# Fitting a nanobody to a YdhG-like protein

This site on a bacterial YdhG-like domain-containing protein mixes aromatic rings with charged and polar groups. A binder has to cover the greasy surfaces while leaving each polar group with a partner or access to water.

Target sequence: MWKCPKCGREFKNTEQDHFCGKPNSIDEYIAAQSESVRPLLQSIRETIHAAAPEATEKISWQMPTFWQDENLIHFAAFKKHIGIYPGGEATAEFAERLAGYRTSKGAIQLPLGKPIDDELIADIVAWRIRRKAKGSEIT

Starting nanobody (VHH): QLQLVESGGGLVQAGGSLRLSCTASGSSDDYGWFRQGPGKEREFVAYIFVGVDLTYYADSVKGRFTISRDNAKNTLYLQMNSLKSEDTAVYYCAAEVYQGGRFGDVWGKGTRVTVSS

The two are predicted to dock like this:
Amino acid sequence: MWKCPKCGREFKNTEQDHFCGKPNSIDEYIAAQSESVRPLLQSIRETIHAAAPEATEKISWQMPTFWQDENLIHFAAFKKHIGIYPGGEATAEFAERLAGYRTSKGAIQLPLGKPIDDELIADIVAWRIRRKAKGSEIT
Amino acid sequence: QLQLVESGGGLVQAGGSLRLSCTASGSSDDYGWFRQGPGKEREFVAYIFVGVDLTYYADSVKGRFTISRDNAKNTLYLQMNSLKSEDTAVYYCAAEVYQGGRFGDVWGKGTRVTVSS
């Protein structure tokens, strides 16, 4: 077992080749952001956790992610917005409530100058969980 | 153990196209292409995040490269169009896997792409 002295990640082999530029946790990701966005990111994280209490937190490459048997939702901070990535089915289902946001397939932009709509995020996450469960039960 | 095998690298003229393939021996939640140019650190090229239909590209390749996946063949692709000399690099396929309560990286050996002027 070898621990990279630069990023702190553990690997089987000494000096194992890896991408060394990602945070180890959502905590580390948020701590690396500007002071003004940290509370927003923490609020989104807590909202997602409350809606998906069995999900595991991880970093997918460089993005904060909630995972429950597969990726459930990602989020990340950008210069002028926070990106929310619940997938294309979710953005299509919530298109009416998302009308005031900039969206693309599977992605939602939350402008930093606009209050975060916690109920919308929570409803999207809950819908994703129910959609997965119904998909497994469909004959 | 997940293993990744790249193919499709080679010599190509500037402005040309090339398609890289990466065959996986198992499944993952997250796949990506990375590259390392001469004298440079490894950088991301494109990510694909399974389950949410998300693809994400480095700014330097946006609009020119397309990442995709064939679930039935367990194969990841990188379509590279409008190639530039700056795209010369060793290209690596990578995946993140969940094992033993942790997520870890798996890397291919890489495939060399040379773009000539």
């Amino acid at each position: 077992m070898w621990k990279c002295p630069k990023c702190g990640r553990e690997f089987k082999n000494t000096e194992q080749d890896h991408f060394c530029g990602k945070p180890n946790s959502i905590d580390e990701y948020i701590a690396a952001q500007s002071e003004s966005v940290r509370p927003l990111l923490q609020s989104i994280r807590e909202t997602i956790h409350a809606a998906a209490p069995e999900a595991t937190e991880k970093i997918s490459w460089q993005m904060p992610t909630f995972w429950q048997d597969e990726n459930l939702i990602h989020f990340a901070a950008f210069k002028k917005h926070i990106g929310i990535y619940p997938g294309g089915e979710a953005t299509a289902e919530f298109a009416e409530r998302l009308a005031g946001y900039r969206t693309s397939k599977g992605a939602i932009q939350l402008p930093l100058g606009k209050p975060i709509d916690d109920e919308l995020i929570a409803d999207i996450v809950a819908w994703r969980i129910r959609r997965k469960a119904k998909g497994s039960e469909i004959t | 153990q997940l293993q990744l095998v790249e193919s499709g690298g080679g010599l190509v003229q500037a402005g040309g196209s090339l398609r890289l393939s990466c065959t996986a021996s198992g499944s993952s939640d997250d796949y990506g292409w990375f590259r390392q140019g001469p004298g440079k650190e490894r950088e991301f090229v494109a990510y694909i995040f399974v389950g949410v239909d998300l693809t994400y590209y480095a700014d330097s390749v946006k609009g020119r490269f397309t990442i995709s996946r064939d679930n039935a063949k367990n194969t990841l692709y990188l379509q590279m169009n409008s190639l530039k000399s700056e795209d010369t690099a060793v290209y690596y396929c990578a995946a993140e896997v969940y094992q033993g309560g942790r997520f870890g990286d798996v890397w291919g050996k890489g495939t060399r792409v040379t773009v000539s002027s």

All structures and effects on binding here are computed from a model's assessment of the interface, not measured. Numbering runs sequentially along each chain, without an antibody scheme. Each mutant carries one swap in the binder and is compared with the reference, the best design so far.

## The base of CDR3 and the end of CDR1

Problem: Binder D105, late in the CDR3 loop, forms a salt bridge with target R9. What does reversing its charge with D105R do?

Solution: Predicted binding is about unchanged, and the reference stays. The arginine lies against target F19 and W61, but the R9 bridge goes, as do the bridge from binder E96 to target K22 and the contacts of binder F34 and W107 with target F19. Gains and losses may cancel.

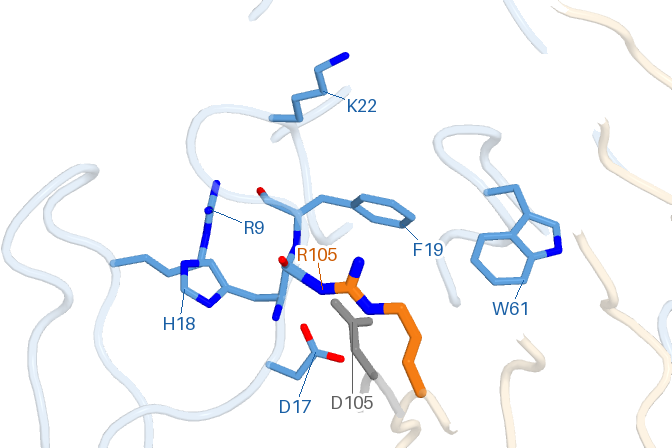
D105R near target R9, F19, K22 and W61, with the old side chain gray, the new one orange and target residues blue. Dashes in these pictures mark polar contacts in a single prediction; some don't hold up in repeat predictions, and the text doesn't count them.

Problem: Binder E96 in CDR3 pairs with target K22, rests on target W61 and hydrogen-bonds to its backbone. How does the shorter E96D fare?

Solution: The swap is predicted to be neutral and is not kept. Aspartate makes the same contacts, suggesting that either acid can reach, although binder Y47 loses its hydrogen bond to target Q62.

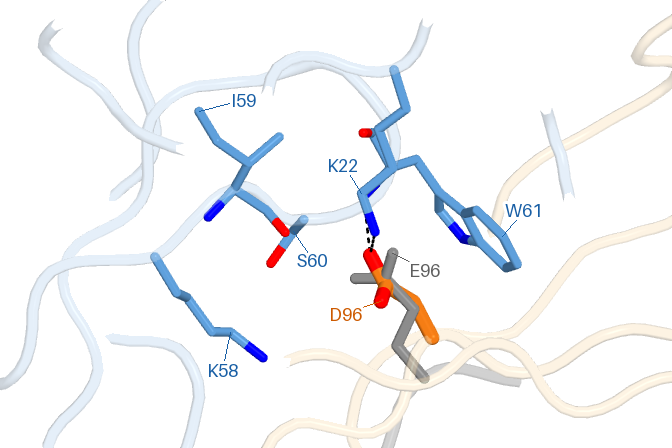
E96D beside target K22, S60 and W61.

Problem: Binder A95, at the base of CDR3, only grazes target W61. Does the bulkier A95V make a difference?

Solution: It ranks about level, so alanine stays. Valine also just brushes W61, so its extra carbons probably cover little target surface.

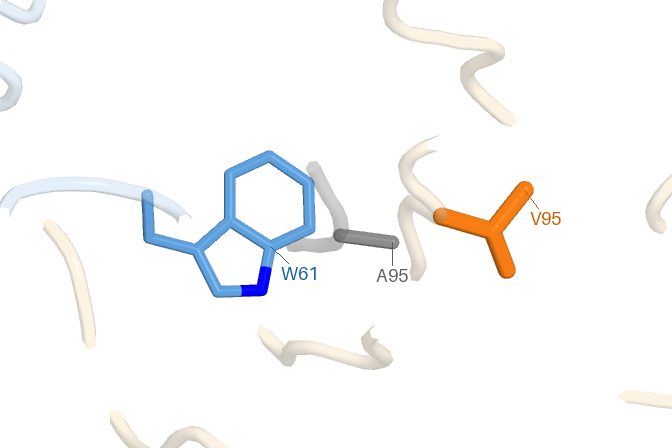
A95V with target W61.

Problem: Binder G32, at the end of CDR1, makes only glancing contact with target W61. What follows from G32Q?

Solution: A large predicted loss rules it out. The mutant cannot be placed reliably on the target, so contacts offer no explanation. A side chain here may crowd the space that W61 occupies.

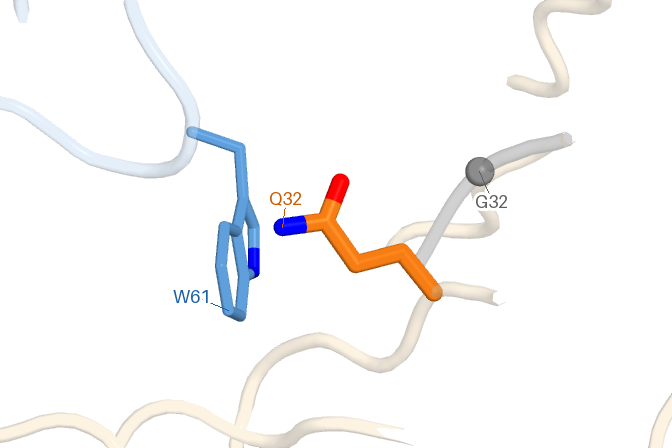
G32Q next to target W61.

## Along CDR2 and CDR3

Problem: Binder L54 in CDR2 leans on target Y85. What is the effect of the polar L54N?

Solution: Predicted binding is reduced, and leucine stays. Asparagine leaves Y85 to touch target G106 and hydrogen-bond to its backbone, while binder Y98 and F103 lose target W67. The new bond apparently fails to repay the lost nonpolar packing.

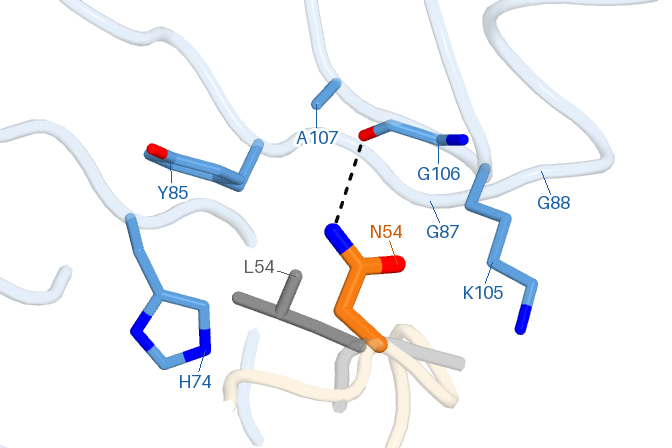
L54N among target H74, Y85 and G106.

Problem: What if the same binder leucine, lying against target Y85, becomes aromatic through L54F?

Solution: This is computed to be neutral and is not adopted. Phenylalanine keeps Y85 and also reaches target M63. Nonpolar character seems to matter more here than size.

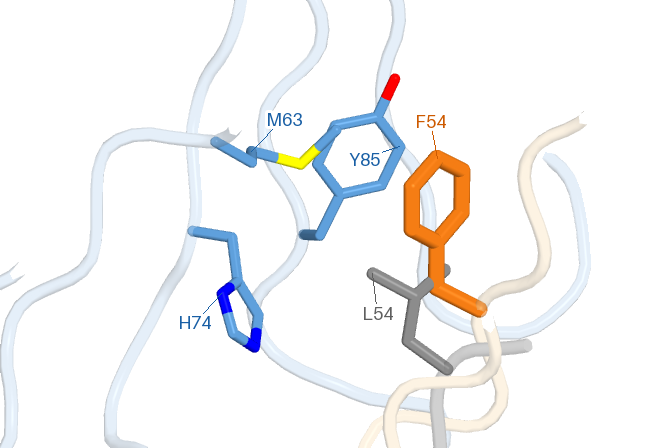
L54F with target M63, H74 and Y85.

Problem: Binder G104 in CDR3 has no consistent contact with the target. How does G104P compare?

Solution: It ranks far lower and is dropped. No dependable binding arrangement emerges. Proline restricts the backbone, so it may forbid a loop shape that glycine allows.

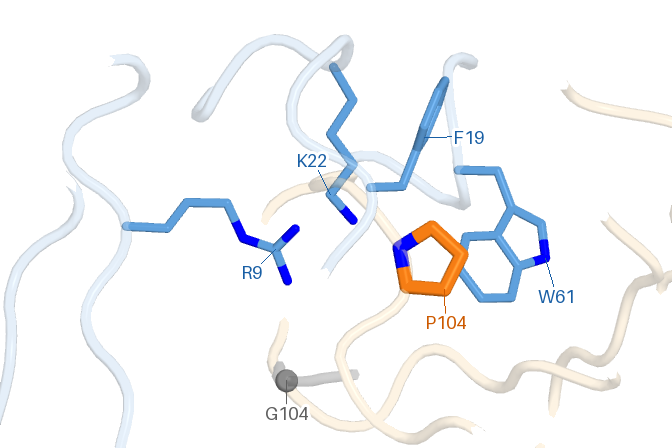
G104P with target R9, F19, K22 and W61.

Problem: Binder V52 in CDR2 nestles against target N71, H74 and P86. What does the small, polar V52S do?

Solution: Predicted binding is essentially unchanged, and valine remains. Serine gives up that packing for a hydrogen bond to target H74, plausibly an even trade.

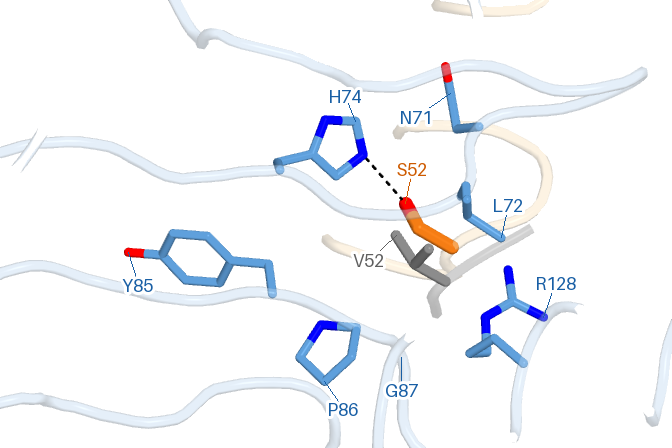
V52S near target N71, H74 and P86.

## Around target W61 and W67

Problem: Binder D30 in CDR1 forms a salt bridge with target K58, hydrogen-bonds to target S60 and N71, and touches target W61. What happens with D30A?

Solution: The swap is computed to be strongly unfavorable and is discarded. The mutant has no well-defined placement. A methyl group cannot supply the carboxylate's polar bonds, which probably anchor the loop.

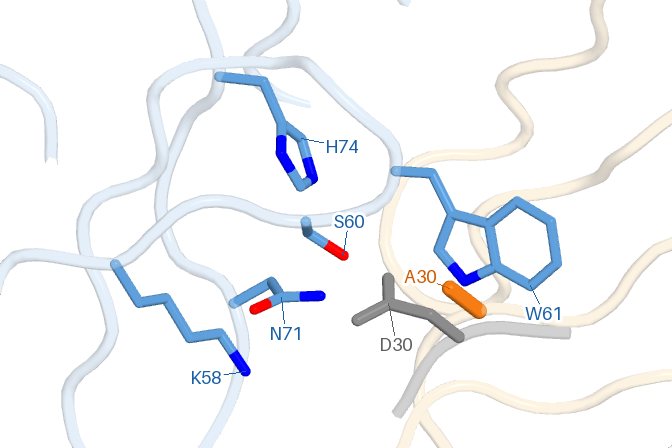
D30A among target K58, S60, W61 and N71.

Problem: Binder G32 scarcely reaches target W61. How does introducing a large ring with G32W turn out?

Solution: Predicted binding is sharply reduced, so glycine stays. As with glutamine, the modelled complex is too uncertain to read. That polar and aromatic side chains both fail suggests a lack of room or a backbone that needs glycine.

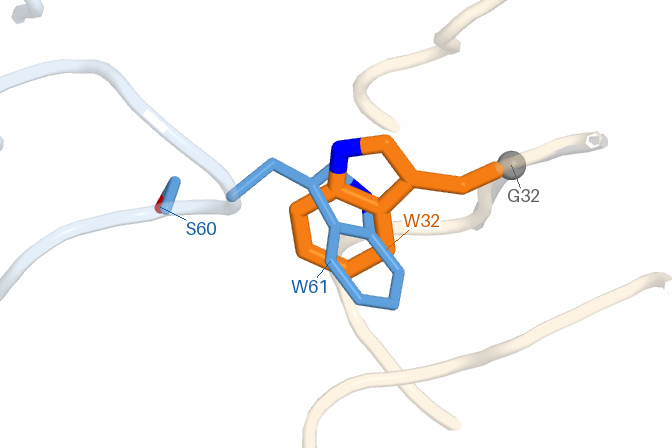
G32W with target S60 and W61.

Problem: Binder Y98 in CDR3 rests against target W67. What comes of removing its ring with Y98L?

Solution: The mutant ranks alongside the reference and is set aside. Leucine still meets W67, and binder D105 gains a salt bridge to target K22. This contact does not appear to need an aromatic ring.

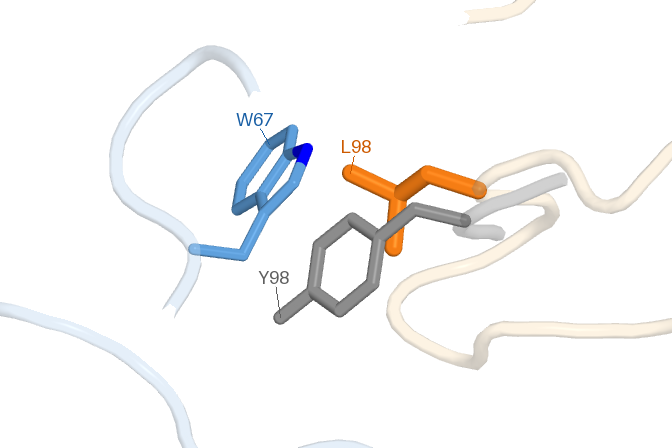
Y98L beside target W67.

Problem: Binder Y47, at the start of CDR2, flanks target W61 and hydrogen-bonds to target Q62. What does Y47L change?

Solution: Neither gain nor loss is predicted, and tyrosine stays. Leucine keeps the W61 contact without the hydrogen bond, suggesting that the bond is dispensable. Elsewhere, binder D29 settles against target N71 and binder F103 leaves target W67.

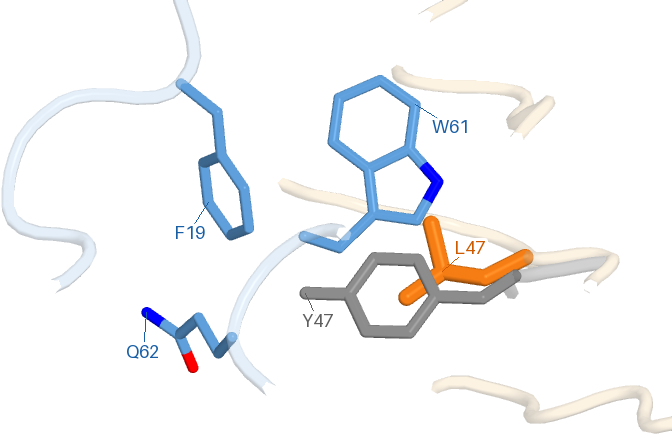
Y47L near target F19, W61 and Q62.

## The CDR2 and CDR3 flanks

Problem: Binder Y56, on the far side of CDR2, contacts target M63 and F78. How does the larger Y56W fare?

Solution: Predicted binding is improved, and this mutant becomes the reference. Tryptophan keeps F78 and reaches target Y85 in place of M63. Its broader ring probably covers this aromatic patch better, outweighing the loss of target W67 contacts by binder Y98 and F103.

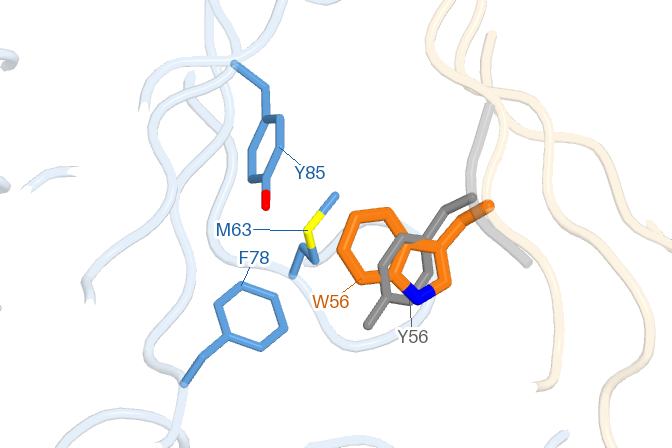
Y56W with target M63, F78 and Y85.

Problem: In the Y56W reference, binder D105 lies against target H18 and hydrogen-bonds to the backbone of target F19, while its own backbone bonds to target Q16. What does D105P do?

Solution: It brings a predicted gain and joins Y56W in the reference. Proline sits against target W61. Binder Y47 and W56 take over target F19 from binder F34, binder D59 bonds to target Q16, and binder R42 and W107 lose contacts with target D17. Arginine also reached W61, without benefit in the starting design, so proline may help by shaping the loop.

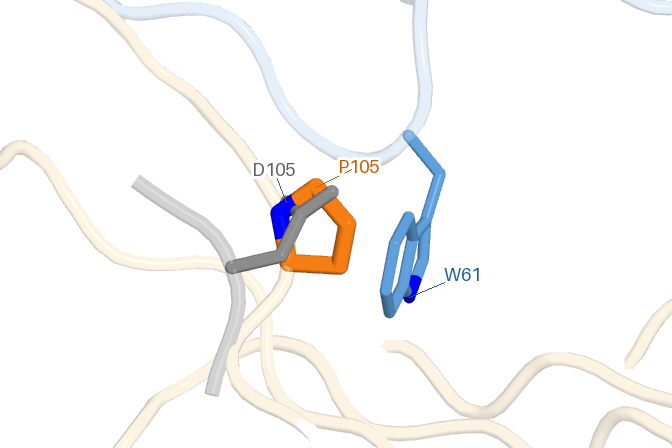
D105P beside target W61.

Problem: In this reference, binder R102 in CDR3 only skims target N24. What is the effect of R102G?

Solution: The swap is predicted to be beneficial and is carried forward. Glycine likewise hardly meets N24, so local contacts do not explain the gain. Binder F34 regains target F19, binder W56 reaches target M63, and binder Q99 meets target Q16. Meanwhile, binder Y47 loses target F19 and Q62, and binder G51 loses its backbone bond to target R128. Glycine may let the loop settle differently.

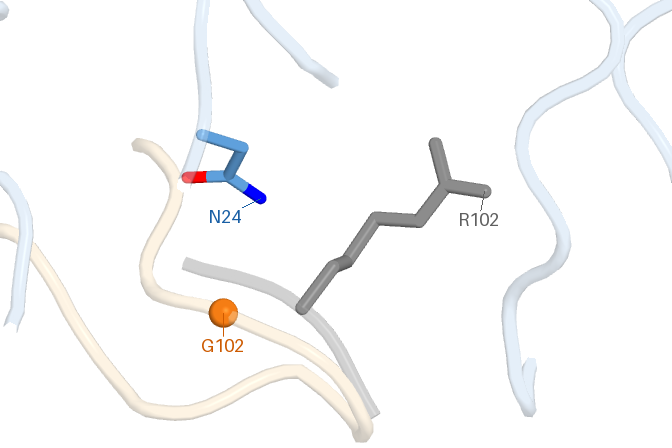
R102G with target N24.

## The assembled interface

The best design combines Y56W, R102G and D105P. It ranks far higher than the start, and its interface is predicted with confidence.

Final sequence: QLQLVESGGGLVQAGGSLRLSCTASGSSDDYGWFRQGPGKEREFVAYIFVGVDLTWYADSVKGRFTISRDNAKNTLYLQMNSLKSEDTAVYYCAAEVYQGGGFGPVWGKGTRVTVSS

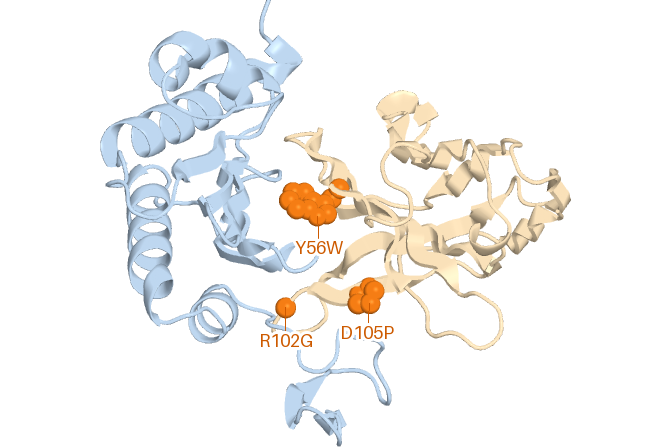
The final complex, with the target pale blue, the binder pale orange and the side chains that differ from the start as orange spheres.

## What this target wants from a binder

The predictions favor enclosing target W61 with binder F34, Y47, F49 and A94, while binder Y31 and E96 add hydrogen bonds. Beside this core they favor aspartate at binder position 30, tied to target K58, S60 and N71, with binder D29 against target W67.

On the patch formed by target M63, F78 and Y85, they favor a nonpolar side chain at binder position 54 and tryptophan at 56. In CDR3 they favor glycine at 102 and proline at 105, which in the final model lies against target D17, H18 and F19. Binder positions 47, 52, 95, 96 and 98 each tolerate the one alternative tried.

The predictions argue against stripping the carboxylate from binder D30, placing asparagine at 54, adding bulk at G32 or putting proline at G104. Both glycines are best left in place, even though they make little or no contact with the target.